# Nanobody mutations against a HicB-like antitoxin domain protein

The target was the HicB-like antitoxin of toxin-antitoxin system domain-containing protein from Rhodospirillales.

Target sequence, possibly one domain of the protein: MAARYYPAILEKSSTGFGVHFPDLDGCTSAGETMEQAAANAEEALALHLSGMRKDGDRIPEPTPLDQVRADPDVTEAARILVRADLPAGRCAST

Starting nanobody, numbered sequentially and not by an antibody scheme: QVQLVESGGGLVQPGRSLRLSCAASGYISRGNGMAWYRQAPGKQRELVASIYFGDVTLYADSVKGRFTISRDNGKNTVYLQMNSLKPEDTAVYYCNVIGTGYWGQGTQVTVSS

Predicted complex (target, then binder):
């Protein structure tokens, strides 16, 4: 297994925090607190990547956190790195 | 290519309700988060409500308790139920696929006596 760290954007609202991943369209999560949103983002990332591998999709390389562009339509509360564990290379399944 | 079409806007009196719809058409990838934004003339576009994977919802403070975002998982449609409308809710309302550049063209909501 090899760790990759994907940037995630936390956006604040009055009722909690939403999360999305700039590299992974459709990978989102949310939580009432920043800590819960971050924990939920870890689970969401793992499920999303697992689905991509199962479907044979190419998994994007993470964008470095300092290269993520701001979105003027998003009220960004934080940027975090979320860890995912991926196979380091092709593992023979025999 | 994704297209988003908002509908359900109109002119209503204060205290009334409207229900906005956002229908997605065309190719939709793995997207699982949708949001409603609004923009009044001369103002910046602001987030109103969002719904994330697992149907977790978030709201702007100005609409909490009055607006409800929901979706129909089988029809690629997201709704915004707007109750107790106020003149300050007057704006063009847009839907957006969260984290993407996919936006609708907007539907006008006007709250005026």
């Amino acid at each position: 297994m090899a760790a990759r760290y994907y940037p995630a954007i936390l956006e604040k609202s009055s009722t909690g925090f939403g999360v999305h991943f700039p590299d992974l369209d459709g990978c989102t999560s949310a939580g009432e607190t920043m800590e819960q949103a971050a924990a939920n983002a870890e689970e969401a990332l793992a499920l999303h990547l697992s689905g991509m591998r199962k479907d044979g999709d190419r998994i994007p390389e993470p964008t470095p956190l300092d290269q993520v562009r701001a979105d003027p339509d998003v009220t960004e509360a934080a940027r975090i790195l979320v860890r995912a564990d991926l196979p380091a290379g092709r593992c023979a399944s025999t | 290519q994704v297209q988003l079409v908002e509908s359900g806007g109109g002119l209503v009196q204060p205290g009334r309700s409207l229900r906005l719809s956002c229908a997605a058409s065309g190719y939709i990838s793995r997207g699982n988060g949708m949001a409603w934004y609004r923009q009044a003339p001369g103002k910046q576009r602001e987030l109103v409500a969002s719904i994330y994977f697992g149907d977790v919802t978030l709201y702007a403070d100005s609409v909490k308790g009055r607006f409800t975002i929901s979706r129909d998982n089988g029809k690629n449609t997201v709704y915004l139920q707007m109750n107790s409308l106020k003149p300050e809710d007057t704006a063009v309302y847009y839907c957006n696929v969260i984290g993407t550049g996919y936006w609708g063209q907007g539907t006008q909501v006007t709250v005026s006596s």

All structures and outcomes described here were predicted by a model, and none was measured in an experiment.

## Trial 1: Position 100

The first mutation changed the binder's threonine 100 to glutamate. In the starting design, which served as the reference, this CDR3 residue rested against Asp25 in a target loop.

Predicted binding was weaker. The model could not place the variant reliably, so its contacts were unknown. A longer, negatively charged side chain may have been both crowded and repelled beside the target's aspartate.

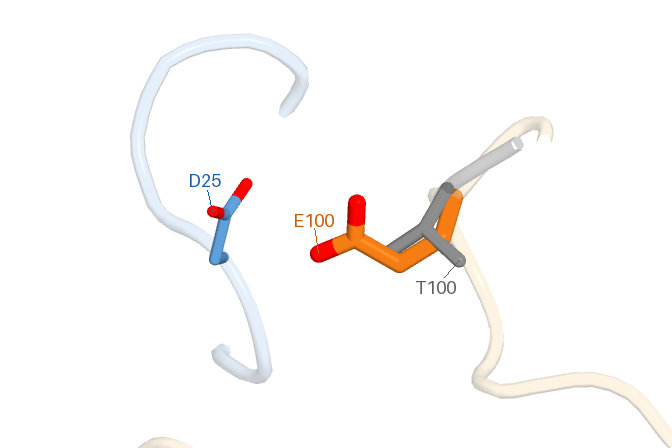
Threonine 100 to glutamate near target Asp25, with the old side chain in gray, the new one in orange and the target's residues in blue. The close-ups each come from a single predicted structure, whose polar contacts are dashed; the description keeps to bonds found in a majority of the models.

## Trial 2: Position 31

In the binder's CDR1, glycine 31 was mutated to asparagine. The glycine had only grazed Gly26 in a target loop.

By the model, this variant was far more likely to bind, and it became the reference. Asn31 also just grazed target Gly26, although its binder neighbor Asn32 gained packing against target Thr28. So small a change in contacts hardly explained the gain. Replacing a flexible glycine may have steadied CDR1 in a useful shape.

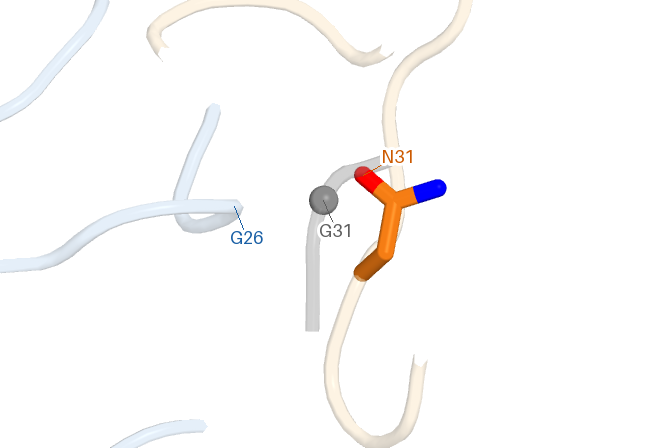
Glycine 31 to asparagine, with target Gly26.

## Trial 3: Position 99

This trial changed glycine 99 to asparagine in CDR3, where the glycine had made no consistent contact with the target.

Predicted affinity was much lower, and the mutation was dropped. No dependable binding arrangement emerged, which left the cause uncertain. One possibility was that asparagine's short amide took up room without reaching a hydrogen-bond partner.

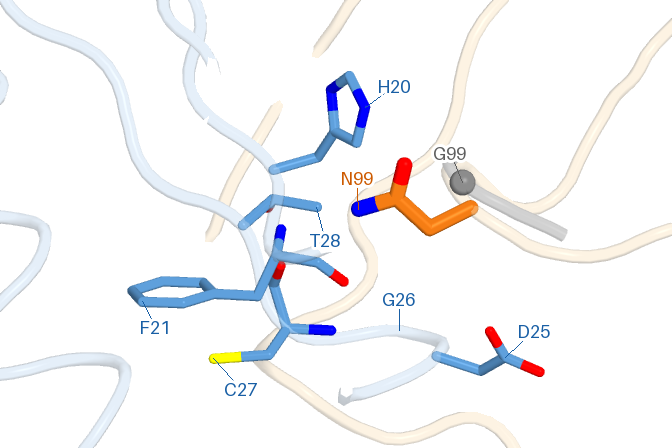
Glycine 99 to asparagine, laid onto the reference pose near target His20, Asp25, Gly26 and Thr28.

## Trial 4: Positions 27, 53, 98 and 99

Four mutations came together: tyrosine 27 to arginine in CDR1, phenylalanine 53 to histidine in CDR2, and isoleucine 98 to proline and glycine 99 to arginine in CDR3. Tyr27 had brushed target Asp57, and Phe53 had lain against the target's Glu43, Ala44 and Leu47, a helical patch. Ile98 had leaned on target Thr28, while Gly99 had no lasting partner.

Predicted binding was improved, and all four entered the reference. Arg27 lay against target Asp55 and formed salt bridges with it and Asp57. His53 stayed against target Glu43 and Leu47 and added a hydrogen bond to the glutamate. Pro98 only skimmed target Gly26 and Thr28.

Arg99 packed against target His20 and Thr28, hydrogen-bonded to His20 and formed a salt bridge with target Asp71, while its backbone paired with that of target Gly26. The binder's Asn32 lost its hydrogen bonds to target Thr28 and changed how it bonded to the Gly26 backbone. Matching acidic target residues with positive charges and hydrogen-bond donors plausibly helped, but no single mutation could be credited.

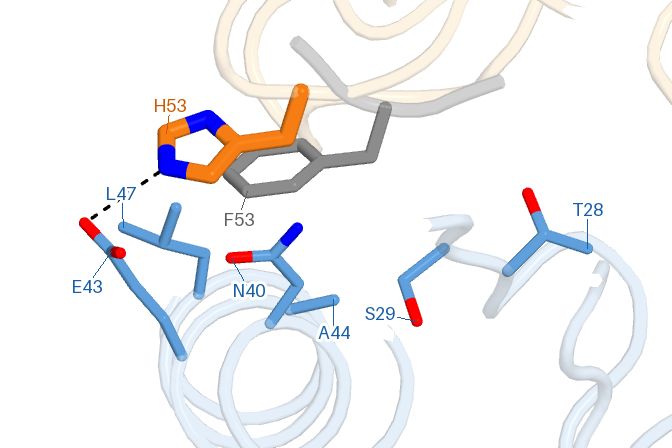
Phenylalanine 53 to histidine, with target residues including Glu43, Ala44 and Leu47.

## Trial 5: Position 100

The binder's threonine 100 was mutated to histidine. The threonine still sat against target Asp25.

The change was computed to be strongly unfavorable, so threonine stayed. His100 pressed against target Asp25 and Gly26, showing that wider contact need not help. Since glutamate had also done poorly here, the position seemed to suit a compact side chain.

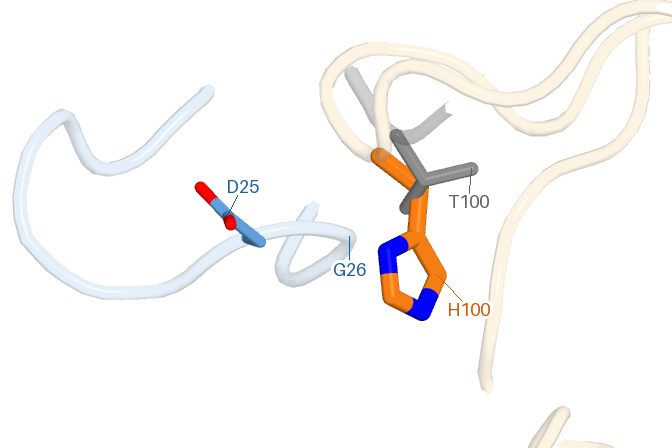
Threonine 100 to histidine, with target Asp25 and Gly26.

## Trial 6: Position 57

In CDR2, threonine 57 was changed to alanine. It had made only glancing contact with Thr15 in a target loop.

Predicted binding was essentially unchanged, and the reference kept threonine. Alanine made the same slight contact, suggesting that the threonine's hydroxyl and methyl groups contributed little.

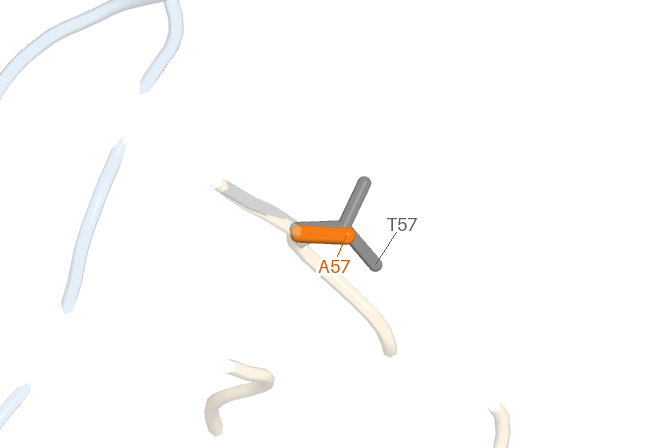
Threonine 57 to alanine, with no target residue close enough to draw.

## Trial 7: Position 98

This trial changed proline 98 to valine in CDR3. The proline had been at the margin of target Gly26 and Thr28.

Predicted affinity was higher, and Val98 was carried into the reference. Valine settled against Thr28 on a target strand, a contact that isoleucine had also made earlier. Its branched side chain probably fitted there better than the proline ring, and it may also have relieved a constraint on the backbone.

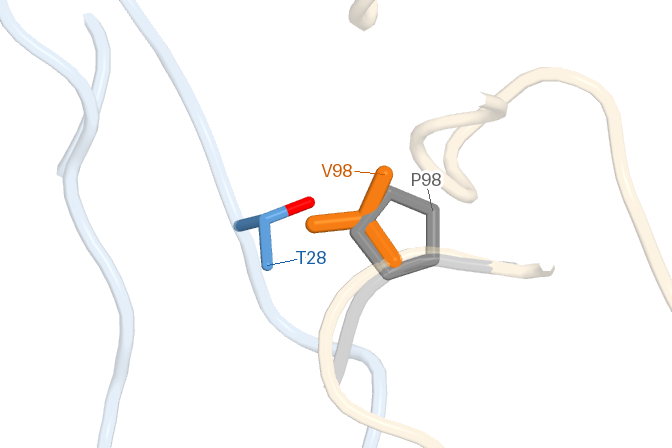
Proline 98 to valine, with target Thr28.

## Trial 8: Position 101

The mutation was glycine 101 to asparagine, at a CDR3 position with no regular target contact.

The variant was less likely to bind, by the model, and was set aside. Asn101 found no partner either. Elsewhere, the binder's Asn31 lost the contact it had by then acquired with target Leu47, and framework Asp61 lost a backbone hydrogen bond to target Ser14. The effect appeared indirect, perhaps because glycine allowed a CDR3 shape that seated the whole binder better.

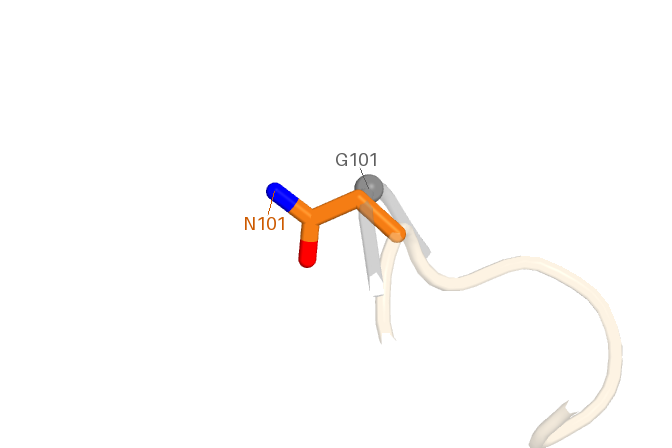
Glycine 101 to asparagine, with no target residue near enough to be shown.

## Trial 9: Position 31

In CDR1, asparagine 31 was mutated to leucine. The asparagine had rested on Leu47 in a target helix.

Predicted binding was much weaker, and Asn31 was retained. Although leucine might seem a natural partner for another leucine, it made no stable target contact. The binder's Arg30 now touched target Met52 and formed salt bridges with target Asp55 and Asp57. Meanwhile, binder Leu58 left target Gly16, and binder Tyr59 and Asp61 lost backbone hydrogen bonds to target Thr15 and Ser14, respectively. The binder had apparently shifted, and the new salt bridges did not compensate.

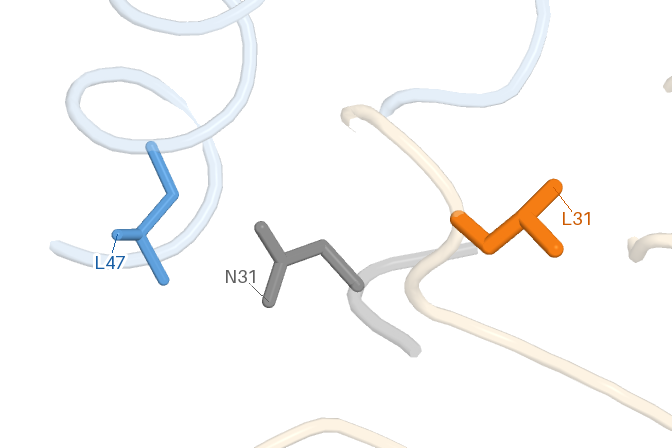
Asparagine 31 to leucine, with target Leu47.

## Trial 10: Positions 31, 32, 33 and 59

This trial combined asparagine 31 to phenylalanine, asparagine 32 to leucine and glycine 33 to aspartate in CDR1 with tyrosine 59 to asparagine in CDR2. Asn31 had touched target Leu47, Asn32 had hydrogen-bonded to the target's Gly26 backbone, and Gly33 had brushed target Thr28. Tyr59 had made backbone hydrogen bonds to target Ser14 and Thr15.

The set was computed to be highly unfavorable and was discarded. Phe31 lay against target Gly26 and His48, Leu32 lost contact, Asp33 hydrogen-bonded to target Thr28, and Asn59 kept only the bond to target Ser14. Binder Arg30 gained packing against target His48, Gly51 and Met52, while binder Leu58 and Asp61 lost their holds on target Ala30 and Ser14. Removing the polar CDR1 side chains may have unseated the binder, though the individual effects could not be separated.

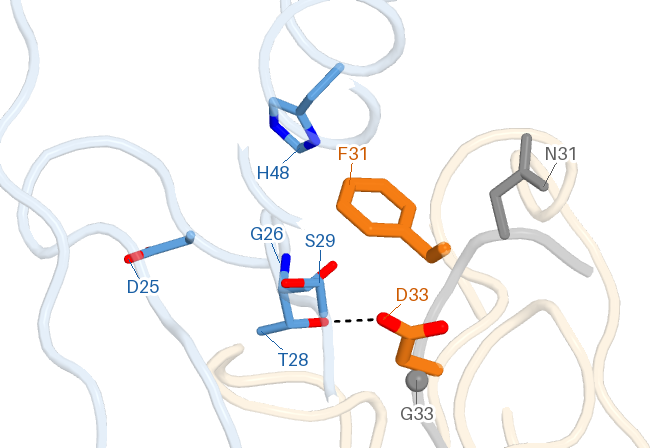
Asparagine 31 to phenylalanine and glycine 33 to aspartate, with the reference binder laid onto the new pose near target Gly26, Thr28 and His48.

## Trial 11: Position 52

In CDR2, tyrosine 52 was changed to methionine. The tyrosine had covered Thr28, Ser29 and Ala30 along a target strand.

Predicted affinity was far lower, so the reference stood. Methionine touched the same residues, though binder Asp61 lost its backbone hydrogen bond to target Ser14. A thin, flexible chain probably covered the strand less well than a broad, rigid ring.

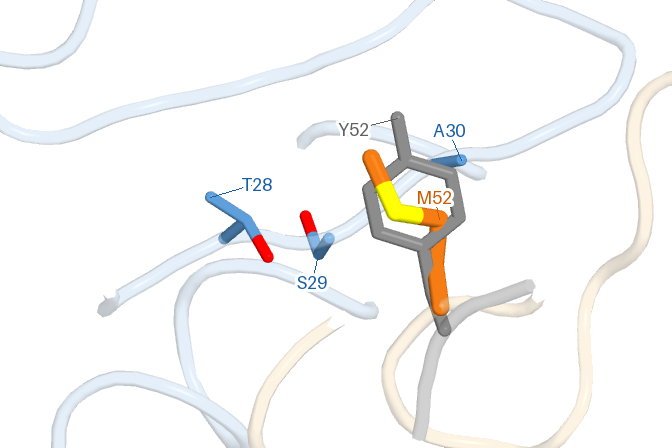
Tyrosine 52 to methionine, with target Thr28, Ser29 and Ala30.

## Trial 12: Positions 52, 58, 98 and 100

The mutations were tyrosine 52 to histidine and leucine 58 to histidine in CDR2, with valine 98 to threonine and threonine 100 to histidine in CDR3. Tyr52 had spanned target Thr28 to Ala30, Leu58 had contacted target Gly16 and Ala30, and Val98 had met target Thr28. Thr100 by now only skimmed target Asp25 and Gly26.

By the model, the variant was much less likely to bind, and none of the mutations was kept. Its position on the target was unresolved. His100 had already been costly alone, and making the packing residues more polar may have added to the loss.

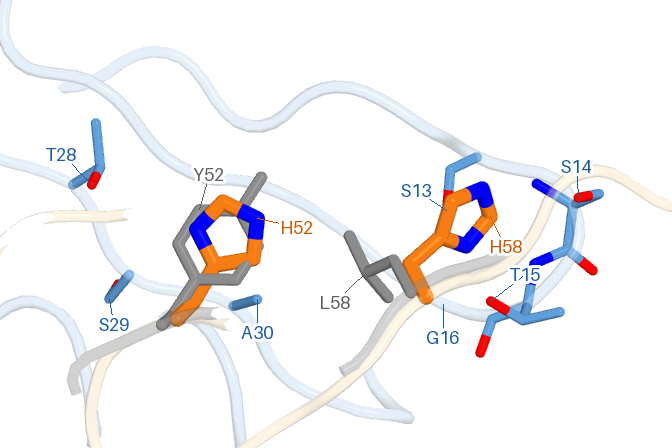
Leucine 58 to histidine and tyrosine 52 to histidine, laid onto the reference pose near target Gly16, Thr28, Ser29 and Ala30.

## Trial 13: Position 59

The binder's tyrosine 59 was mutated to phenylalanine. This CDR2 residue had formed backbone hydrogen bonds with Ser14 and Thr15 in a target loop.

Predicted binding was about the same, and tyrosine remained in the reference. Phe59 preserved those bonds. The hydroxyl seemed dispensable, as might be expected for contacts made through the backbone.

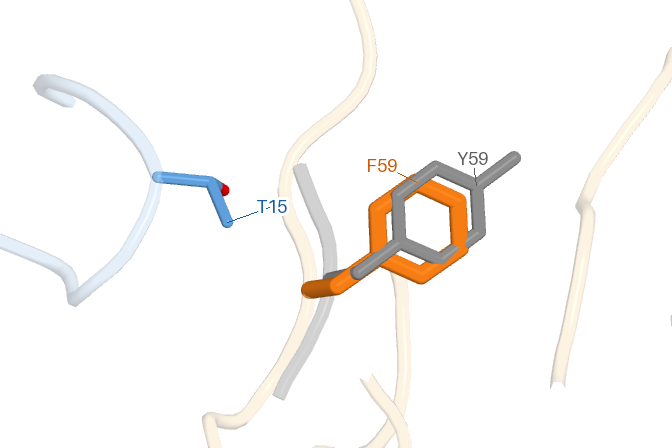
Tyrosine 59 to phenylalanine, with target Thr15.

## Trial 14: Position 58

This trial changed leucine 58 to isoleucine in CDR2. The leucine had nestled against the target's strand residues Gly16 and Ala30.

Predicted binding was reduced, and the mutation was not adopted. Ile58 contacted target Ser13 instead, and binder Tyr59 and Asp61 lost backbone hydrogen bonds to target Thr15 and Ser14. The two side chains are equal in size, so isoleucine's branching nearer the backbone was the likely difficulty.

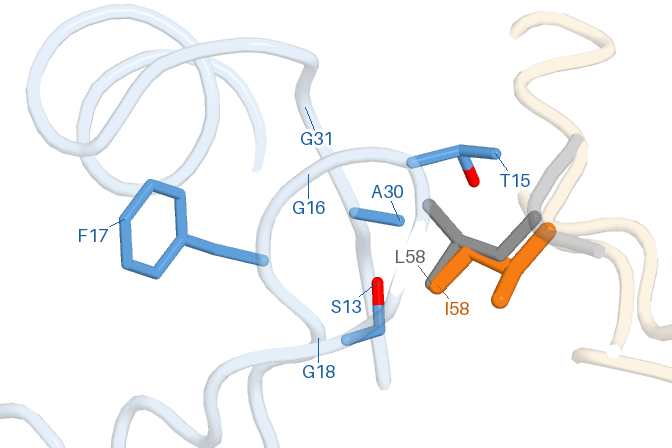
Leucine 58 to isoleucine, with target residues including Ser13, Gly16 and Ala30.

## Trial 15: Positions 27, 56, 98 and 100

The variant carried arginine 27 to glycine, valine 56 to alanine, valine 98 to isoleucine and threonine 100 to leucine, spread over all three CDRs. Arg27 had formed salt bridges with target Asp55 and Asp57. Val56 had touched target Ala30, Val98 had touched target Thr28, and Thr100 had lightly met target Asp25 and Gly26.

Predicted binding was far weaker, leaving the reference as it was. Gly27 lost contact, Ala56 still reached target Ala30, and Ile98 only grazed target Gly26 and Thr28. Leu100 pressed on target Asp25 and Gly26, and binder Arg99 lost its backbone pairing with that glycine. The missing salt bridges and a bulkier CDR3 were both plausible causes, but neither was isolated.

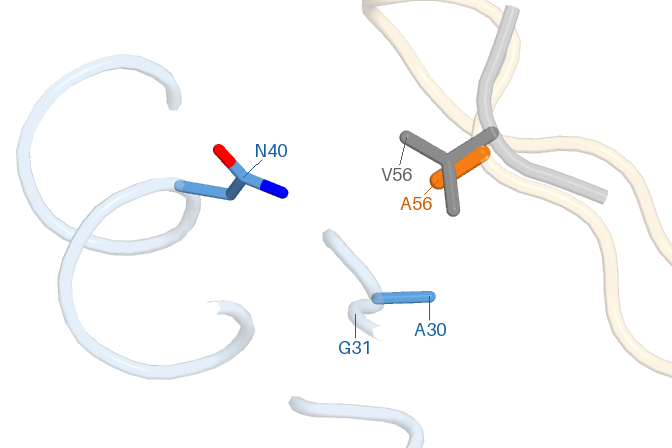
Valine 56 to alanine, with target Ala30, Gly31 and Asn40.

## Trial 16: Position 52

The binder's tyrosine 52, lying across target Thr28, Ser29 and Ala30, was changed to lysine.

This was computed to be very unfavorable, and tyrosine was kept. The model gave no trustworthy complex. Like methionine, lysine lacked a flat ring, and it would also have brought a charge to an uncharged stretch of strand.

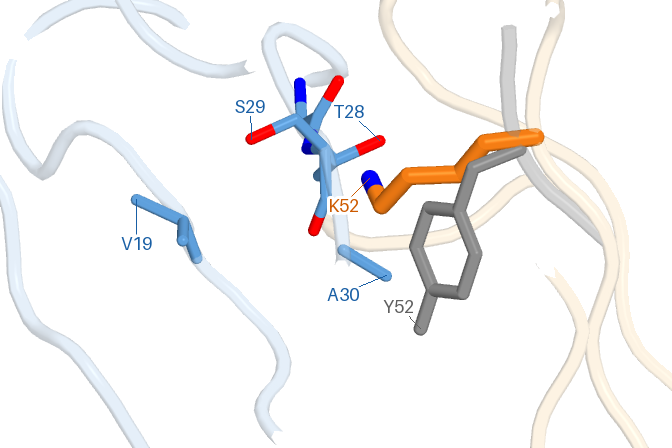
Tyrosine 52 to lysine, laid onto the reference pose near target Val19, Thr28, Ser29 and Ala30.

## Trial 17: Position 58

In CDR2, leucine 58 was mutated to phenylalanine, replacing the side chain that had sat against target Gly16 and Ala30.

Predicted affinity was much lower, and Leu58 stayed. Phe58 lay against target Ser13 and Gly18. Binder Gly33 and Thr57 gained backbone hydrogen bonds to target Thr28 and Thr15, but binder Tyr59 and Asp61 lost theirs to target Thr15 and Ser14. As with isoleucine, a different shape seemed to miss leucine's niche and disturb the neighboring backbone.

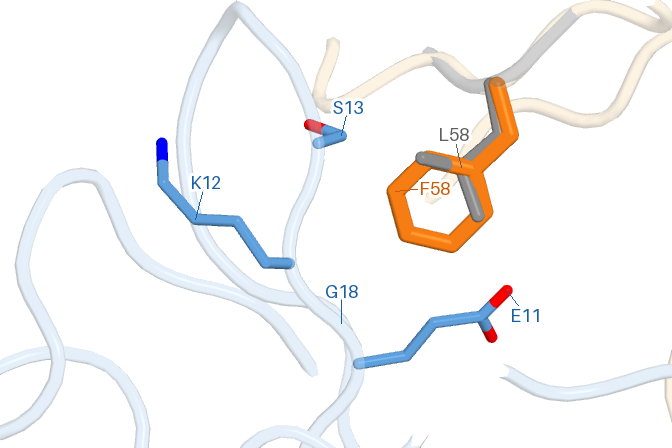
Leucine 58 to phenylalanine, with the reference binder laid onto the new pose near target Glu11, Lys12, Ser13 and Gly18.

## Trial 18: Positions 32, 52, 53 and 99

This trial joined asparagine 32 to threonine, tyrosine 52 to threonine, histidine 53 to lysine and arginine 99 to serine. Asn32 had bonded to the target's Gly26 backbone, Tyr52 had covered target Thr28 to Ala30, and His53 had engaged target Glu43 and Leu47. Arg99 had reached target His20, Gly26, Thr28 and Asp71.

The variant was far less likely to bind, by the model, and was dropped. No convincing placement was found. Several central side chains had been replaced at once, so the loss could not be assigned to any one of them.

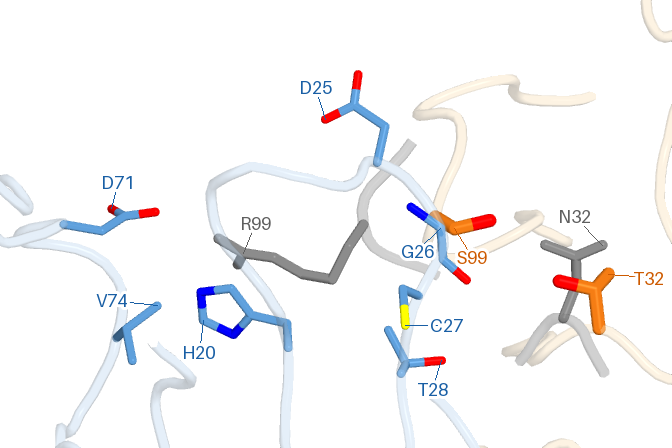
Arginine 99 to serine and asparagine 32 to threonine, laid onto the reference pose near target His20, Gly26, Thr28 and Asp71.

## Trial 19: Position 52

The mutation was tyrosine 52 to asparagine, at the CDR2 position that covered target Thr28, Ser29 and Ala30.

Predicted binding was greatly reduced, and the reference was retained. The model could not settle on a bound arrangement. A small amide presumably left much of the strand uncovered, consistent with the other replacements here, none of which offered a ring as large as tyrosine's.

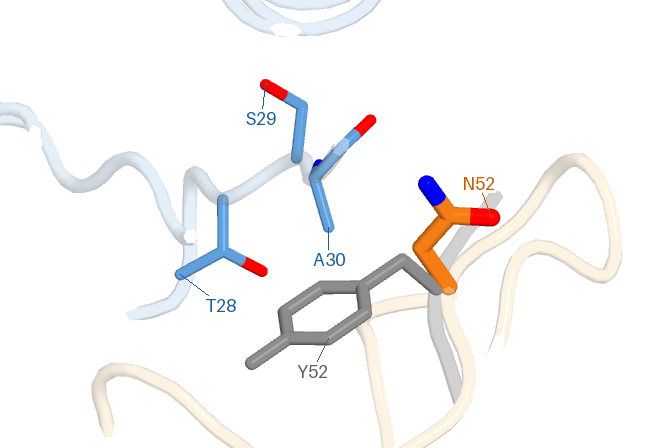
Tyrosine 52 to asparagine, laid onto the reference pose near target Thr28, Ser29 and Ala30.

## The best design

The best design was the reference established in trial 7. It differed from the start by Arg27, Asn31, His53, Val98 and Arg99. Its predicted binding was far stronger than that of the starting nanobody, and the model was confident in its interface.

Final sequence: QVQLVESGGGLVQPGRSLRLSCAASGRISRNNGMAWYRQAPGKQRELVASIYHGDVTLYADSVKGRFTISRDNGKNTVYLQMNSLKPEDTAVYYCNVVRTGYWGQGTQVTVSS

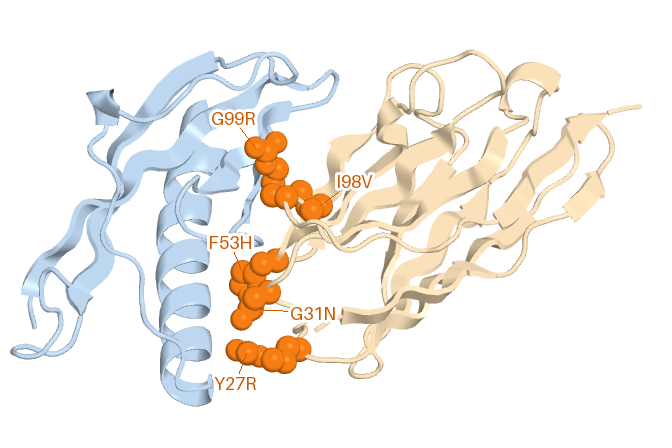
The whole final complex, with the target in pale blue, the binder in pale orange and the side chains that differ from the start as orange spheres.

## What this target wants from a binder

The predictions favored close-fitting side chains along the target's strands. Binder Tyr52 covered target Thr28 to Ala30 and appeared to need its large aromatic ring. Binder Leu58 fitted against target Gly16 and Ala30, with Val56 also touching that alanine, and binder Val98 suited target Thr28 better than proline did.

Around this core, the predictions favored polar partners. Binder Arg27 paired with target Asp55 and Asp57, Arg99 with target His20 and Asp71, and His53 with target Glu43, although these three were only introduced together. In CDR1, asparagine was preferred to glycine or leucine at position 31, and Asn32 bonded to the target's Gly26 backbone. Binder Tyr59 and Asp61 held the target's Ser14–Thr15 loop through backbone hydrogen bonds, which were often lost in variants with weaker predicted binding.

The model tolerated alanine at binder position 57 and phenylalanine at 59. It disfavored smaller or flexible replacements for Tyr52, differently shaped hydrophobic residues at 58, larger or acidic residues at 100, and asparagine at 99 or 101. Overall, the predictions favored preserving the fit of the core over adding contacts that displaced it.